# Minibinder design against an Aeromonas DUF6950 family protein

Target, a DUF6950 family protein from Aeromonas (possibly one domain of it): MEELTKSKLTLYTEALQTAIDNASTTNQYRMFAALYDAVYGTNDLQKMGVKPSTCLKALQRLGFNNLMEYVQSKAIQEIPAVACTIGDVLIIPDKEHDDIAICLGTSFLLIDDAADVSAVHQLNILDFTEDVKAFRIA

Starting minibinder: QNVYEEVTEEDIKLVKKTLDEGIEVSEKHDVSDEDKALVARSESIWSYLEKHGKSMSGTETFSSLNEILFTMRRIIKKYLN

A model of the two together, with the target as the first chain:
Amino acid sequence: MEELTKSKLTLYTEALQTAIDNASTTNQYRMFAALYDAVYGTNDLQKMGVKPSTCLKALQRLGFNNLMEYVQSKAIQEIPAVACTIGDVLIIPDKEHDDIAICLGTSFLLIDDAADVSAVHQLNILDFTEDVKAFRIA
Amino acid sequence: QNVYEEVTEEDIKLVKKTLDEGIEVSEKHDVSDEDKALVARSESIWSYLEKHGKSMSGTETFSSLNEILFTMRRIIKKYLN
């Protein structure tokens, strides 16, 4: 008779670890959809494509022009980039495919559509341009 | 189904247990200076929660617990086996 119901806190911390573990095998669209689905019980990842191009088309069919708009629609709050805490999501705008970074404290998990870029980096917030927006998901 | 309540009592117990485990690991292993600082930061956050938790917003409480839990789990994983 034991049915496990994980708290939002546990779901979020586990989803962040999963994002790190999967970073080399995913893209920014799928990573965010998976993170969001894990926390909120949604099914957005199933709607994504496999490659960045098909993921972007899927977002556009859903009414979002780009990753930033999609993430913004899901966030509970936009926050100053300098105020990021663990789990906050930064969107770095790009003409083709926006990139994503997840704050891990003094480092960031960076994911973009280039091969072998998805990794934990020791980055300073000052390394991001003023066009970067940060979002709190949970 | 999309409504999550406030931080639960089970969450608080889990975070405390994980913090204590991480501290023990950090004392028994040759932990880097960076990781020692993360442990100390987690201890400071916990102390603040104990002292001021009733006056903290739900968002502040969640973020604080998330930081401790995430950080200490990674420390434990890094230094155990």
């Amino acid at each position: 008779m034991e049915e496990l119901t994980k708290s939002k806190l546990t779901l979020y911390t586990e989803a962040l670890q999963t994002a790190i573990d999967n970073a080399s095998t995913t893209n920014q669209y799928r990573m965010f959809a998976a993170l969001y689905d894990a926390v909120y019980g949604t099914n957005d990842l199933q709607k994504m494509g496999v490659k960045p191009s098909t993921c972007l088309k899927a977002l556009q069919r859903l009414g979002f022009n780009n990753l930033m708009e999609y993430v913004q629609s899901k966030a509970i709050q936009e926050i100053p980039a300098v105020a990021c805490t663990i789990g906050d999501v930064l969107i770095i705008p790009d003409k083709e495919h926006d990139d994503i970074a997840i704050c891990l404290g003094t480092s960031f998990l960076l994911i973009d559509d280039a091969a072998d870029v998805s990794a934990v980096h020791q980055l300073n917030i000052l390394d991001f341009t003023e066009d970067v927006k940060a979002f709190r998901i949970a | 189904q999309n409504v999550y309540e406030e931080v639960t009592e089970e969450d608080i117990k889990l975070v405390k247990k994980t913090l204590d485990e991480g501290i023990e690991v950090s004392e028994k292993h040759d932990v880097s200076d960076e990781d020692k600082a993360l442990v100390a930061r987690s201890e400071s956050i916990w102390s603040y929660l104990e002292k001021h938790g009733k006056s903290m917003s739900g968002t502040e409480t969640f973020s604080s617990l998330n930081e401790i839990l995430f950080t200490m789990r990674r420390i434990i994983k890094k230094y155990l086996n």

Nothing here was measured: all structures and outcomes are computed predictions.

## R73Y

R73Y was predicted to be harmless, but no improvement on the starting design. The arginine, on binder helix 3, had hydrogen bonded to target T13, and the tyrosine rested against the same threonine. Either that hydrogen bond was worth little or the ring contact made up for it. The starting design remained the running best.

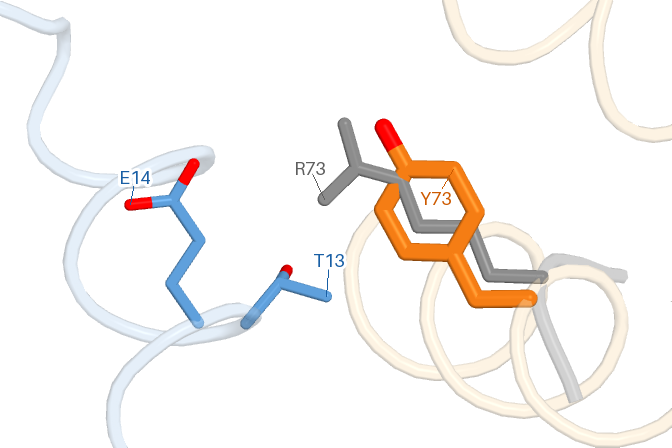
R73Y beside target T13 and E14, with the old side chain in gray, the new one in orange and target residues in blue. Here and below, any dashes link polar atoms that lie close in one sampled model; the text goes by what most predictions agree on, which may be fewer bonds.

## F70S+R73N

By the model, F70S+R73N was less likely to bind and was dropped. Binder F70, on helix 3, had lain against a hydrophobic patch of target L16, I20, I86 and L104, whereas the small, polar serine only grazed T13, L16 and I86. N73 lost the hydrogen bond to target T13, and a new one from binder R74 to the target's L104 backbone did not compensate. Since position 73 had tolerated tyrosine, the missing phenyl ring was the likelier cause, though the mutations were not separated.

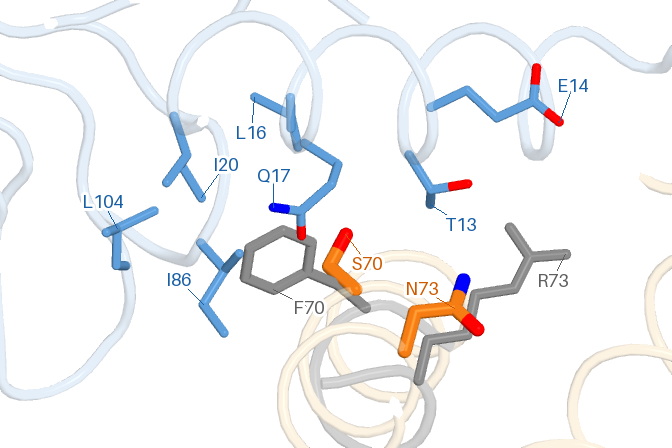
F70S+R73N with target T13, E14, L16, Q17, I20, I86 and L104.

## Y4R

The calculation neither favored nor disfavored Y4R, and it was not kept. The tyrosine, in the binder's N-terminal loop, had leaned on target K8, while the arginine made no lasting contact with the target. That contact appeared to be dispensable.

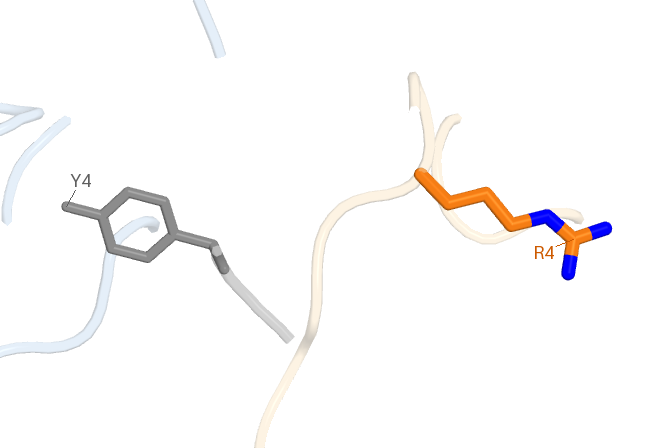
Y4R, with the old binder laid onto the new pose and no target residue close enough to be drawn.

## F62R

F62R was expected to reduce affinity sharply and was discarded. The phenylalanine, on binder helix 3, had nestled among target K8, L9, Y12 and A138. With arginine there, the model could not place the binder reliably, so no new contacts could be described. Putting a positive charge into a largely nonpolar site, beside a target lysine, probably removed one of the interface's anchors.

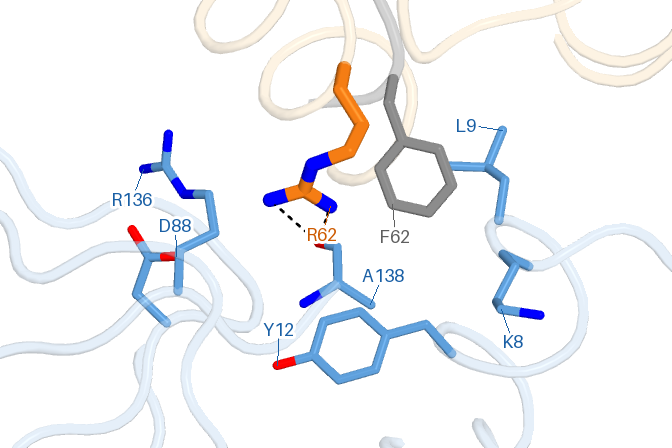
F62R with target K8, L9, Y12, D88, R136 and A138.

## L69E+R74K

This pair of helix 3 mutations, L69E+R74K, was strongly disfavored by the calculation and was not kept. Binder L69 had covered target L9 and T13, while R74 had only brushed Q17 and I20. The variant yielded no trustworthy binding arrangement. Burying a carboxylate against a leucine is usually costly, making L69E a more plausible cause than the conservative R74K, but neither was tried alone.

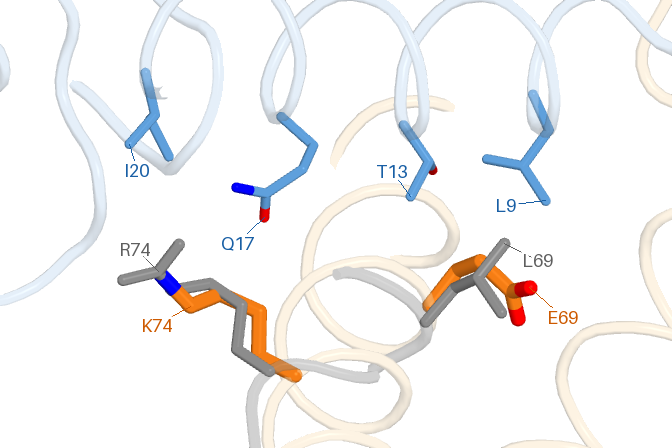
L69E+R74K with target L9, T13, Q17 and I20.

## S63R

S63R was expected to enhance affinity and became the running best. The serine, on binder helix 3, had scarcely reached target T85 and R136. The arginine formed a salt bridge with target D88 and hydrogen bonded to T85 and to the backbone of I86 and A138. It also lay against target R136, despite their shared positive charge. Its long chain and spread of hydrogen bond donors seemed to suit this cluster of oxygen atoms well enough to outweigh any repulsion.

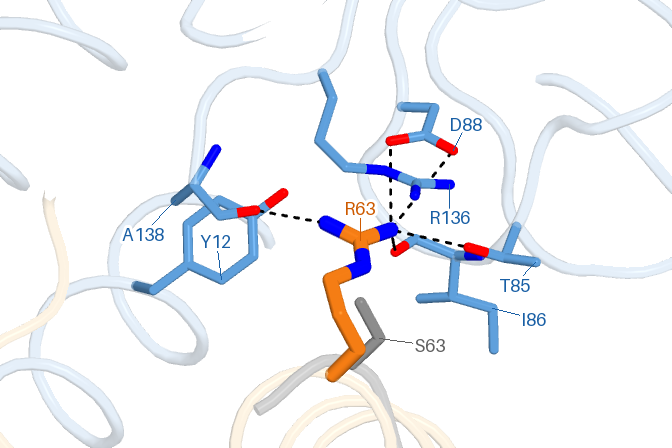
S63R with target Y12, T85, I86, D88, R136 and A138.

## V3M+N66L

Adding V3M+N66L made the design more likely to bind, by the model, and both mutations joined S63R in the running best. Binder position 3, in the N-terminal loop, had no persistent target contact as either valine or methionine. On helix 3, N66 had touched target Y12 and hydrogen bonded to the I86 backbone. Leucine gave up that bond but fitted against target L9, Y12 and T13, extending the nonpolar surface between binder F62 and F70. This offered the readier explanation, although no variant isolated N66L.

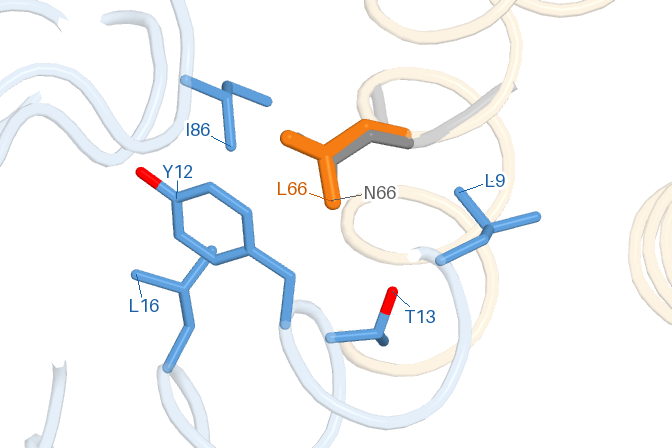
N66L with target L9, Y12, T13, L16 and I86.

## N2H+E34R

No clear change in affinity was expected from N2H+E34R, and the running best stood. In the binder's N-terminal loop, N2 had skimmed target K8; the histidine held no contact, while binder E6 came to rest on that lysine. On helix 2, R34 hydrogen bonded to target T106 just as the glutamate had. A threonine hydroxyl can both donate and accept hydrogen bonds, which may explain why either charge was accommodated.

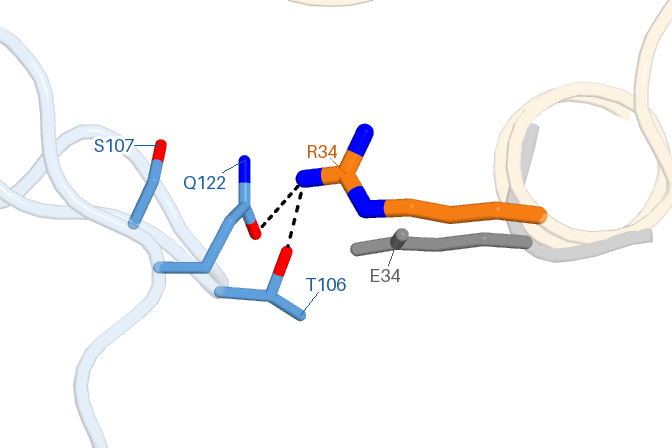
E34R with target T106, S107 and Q122.

## F62W+F70Y

F62W+F70Y was predicted to be harmful and was set aside. Both new rings on binder helix 3 kept their predecessors' partners: W62 met target K8, L9, Y12 and A138, and Y70 met T13, L16, I20, I86 and L104. Binder R73 even gained a salt bridge with target E14, and binder R74 a hydrogen bond to Q17. The contacts therefore did not explain the result. The bulkier indole may have fitted poorly, or the tyrosine hydroxyl may have been unwelcome in a hydrophobic patch.

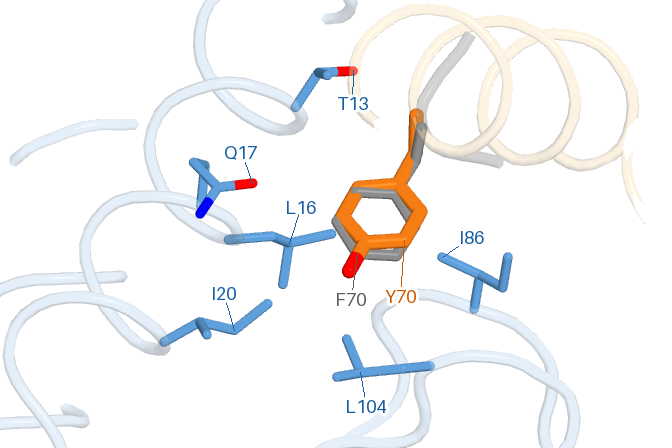
F70Y with target T13, L16, Q17, I20, I86 and L104.

## L14N+R63F

The calculation disfavored L14N+R63F, so neither mutation was carried forward. Position 14, on binder helix 1, was only marginally in touch with target T10 before and after. F63 lay against target T85 and R136 but could not reproduce the arginine's hydrogen bonds or its salt bridge with D88. Binder F62 also lost touch with target A138, while binder E6, R41 and L66 picked up target K8, T106 and L16, respectively. The lost polar network was a likely cause, though L14N might also have unsettled the binder's fold.

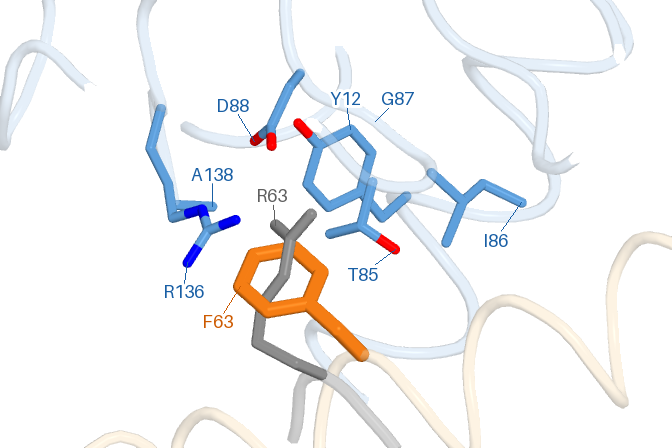
R63F with target Y12, T85, I86, G87, D88, R136 and A138.

## R63I

R63I was expected to reduce affinity, and the arginine stayed. Of the target partners of binder position 63, isoleucine kept only R136, losing the D88 salt bridge and the hydrogen bonds to T85 and the backbone. As a single mutation, it showed more directly that a nonpolar side chain was a poor substitute here, even though it removed the like charge beside R136.

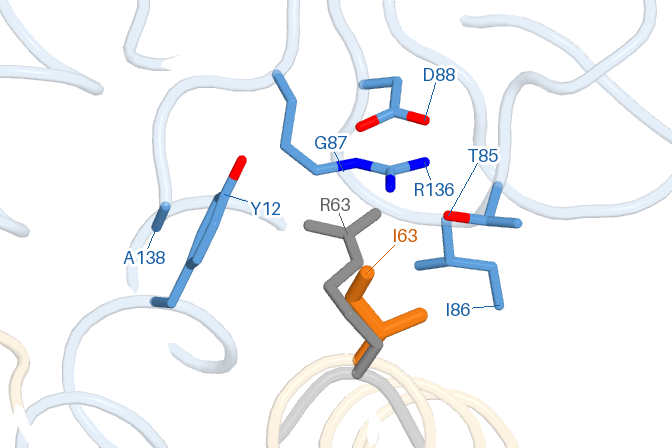
R63I with target Y12, T85, I86, G87, D88, R136 and A138.

## T59E

By the model, T59E was about as likely to bind as the running best, and it was not adopted. The threonine, on binder helix 3, had no regular partner on the target. The glutamate gained a hydrogen bond to target Q77 and a salt bridge with R136. Such pairings at the rim of an interface compete with water, which may be why they brought no net benefit.

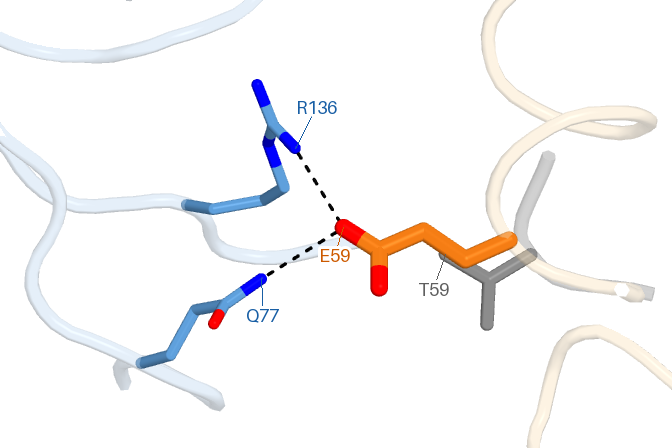
T59E with target Q77 and R136.

## E5D

The conservative mutation E5D was predicted to be harmless but offered no gain, and it was left out. Neither acid, in the binder's N-terminal loop, engaged the target consistently. Elsewhere, the salt bridge between binder K77 and target D21 disappeared, suggesting that this pairing contributed little.

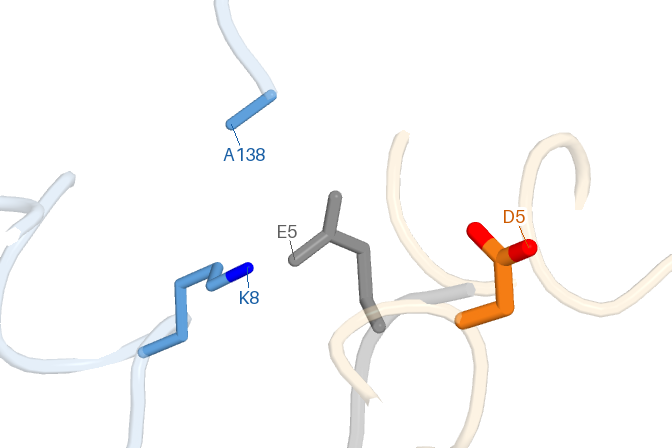
E5D with target K8 and A138.

## R63Q

With R63Q, the design was less likely to bind, by the model, so the running best was unchanged. Glutamine preserved much of what the binder's arginine had done, hydrogen bonding to target T85 and the A138 backbone and resting on R136. Binder R74 also gained a hydrogen bond to target Q17. Missing were the D88 salt bridge and the bond to the I86 backbone. Together with the isoleucine and phenylalanine variants, this implied that position 63 needed arginine's charge or reach as well as polarity.

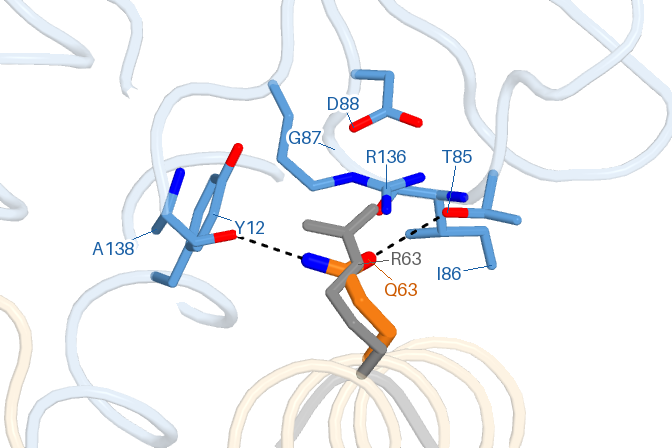
R63Q with target Y12, T85, I86, G87, D88, R136 and A138.

## N2Y+F62M

N2Y+F62M was disfavored by the calculation and was not retained. Binder Y2 lost the asparagine's faint contact with target K8. M62 still met target L9, Y12 and A138, but no longer K8. Binder E6 gained contact with K8 and a backbone hydrogen bond to L9, and binder D11 hydrogen bonded to target T10. Meanwhile binder F70 lost target T13, and binder K77 lost its salt bridge with D21. Position 2 had tolerated histidine in an earlier pair, so a flexible methionine filling the site less well than a flat ring was the likelier, though unproven, cause.

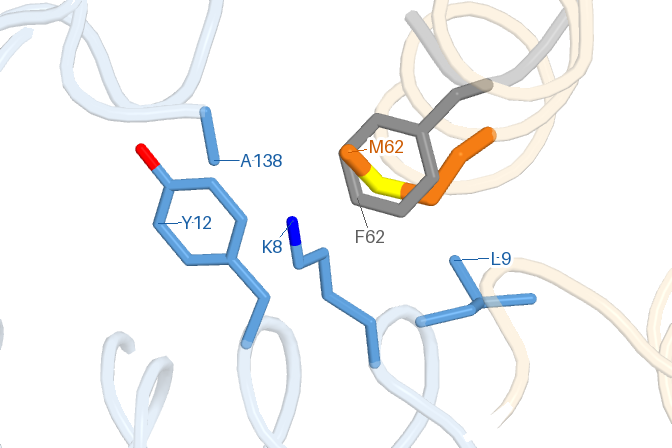
F62M with target K8, L9, Y12 and A138.

## E34K

E34K left the expected affinity essentially unchanged and was not carried forward. The glutamate on binder helix 2 had hydrogen bonded to target T106, whereas the lysine only brushed T106 and Q122. As with arginine, reversing the charge made little difference, and here even the hydrogen bond appeared optional.

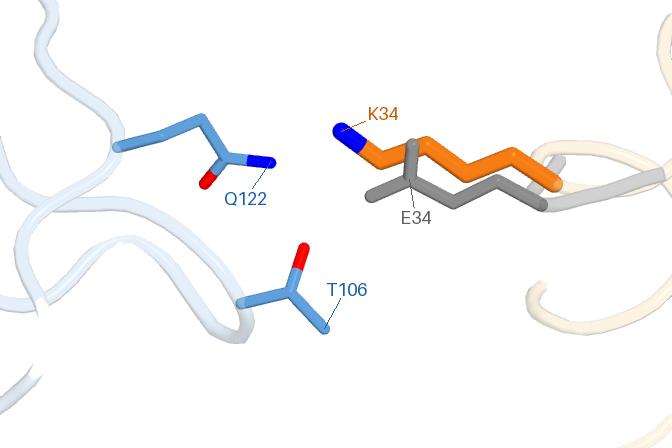
E34K with target T106 and Q122.

## Final design

The best design overall carried V3M+S63R+N66L. By the model it was far more likely to bind than the starting design, and its interface was predicted with confidence.

Final sequence: QNMYEEVTEEDIKLVKKTLDEGIEVSEKHDVSDEDKALVARSESIWSYLEKHGKSMSGTETFRSLLEILFTMRRIIKKYLN

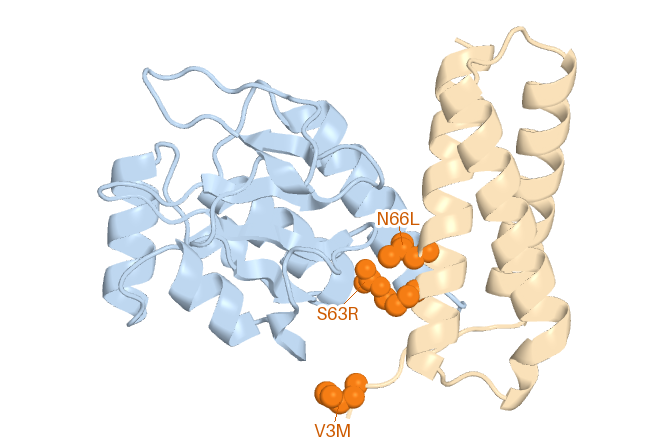
The whole final complex, with the target in pale blue, the binder in pale orange and side chains that differ from the start as orange spheres.

## What the target wanted from a binder

The predictions favored a hydrophobic face on binder helix 3. F62 sat among target K8, L9, Y12 and A138, and F70 covered T13, L16, I20, I86 and L104. Between them, binder L65, L66 and L69 gathered around target L9, with L66 also reaching Y12 and T13. No variant that replaced either phenylalanine matched the running best, even with another aromatic residue, although only F62R was tested alone.

Beside that face, the calculation favored arginine at binder position 63, where it could pair with target D88 and donate hydrogen bonds to T85 and nearby backbone. Serine, isoleucine and glutamine all fell short, as did the variant with phenylalanine.

Binder positions 4, 5, 34, 59 and 73 tolerated single substitutions without predicted gain. The changes to avoid, according to the predictions, were loss of R63, small polar residues in place of F70 and, above all, charges within the hydrophobic face: the variants carrying R62 or E69 fared worst.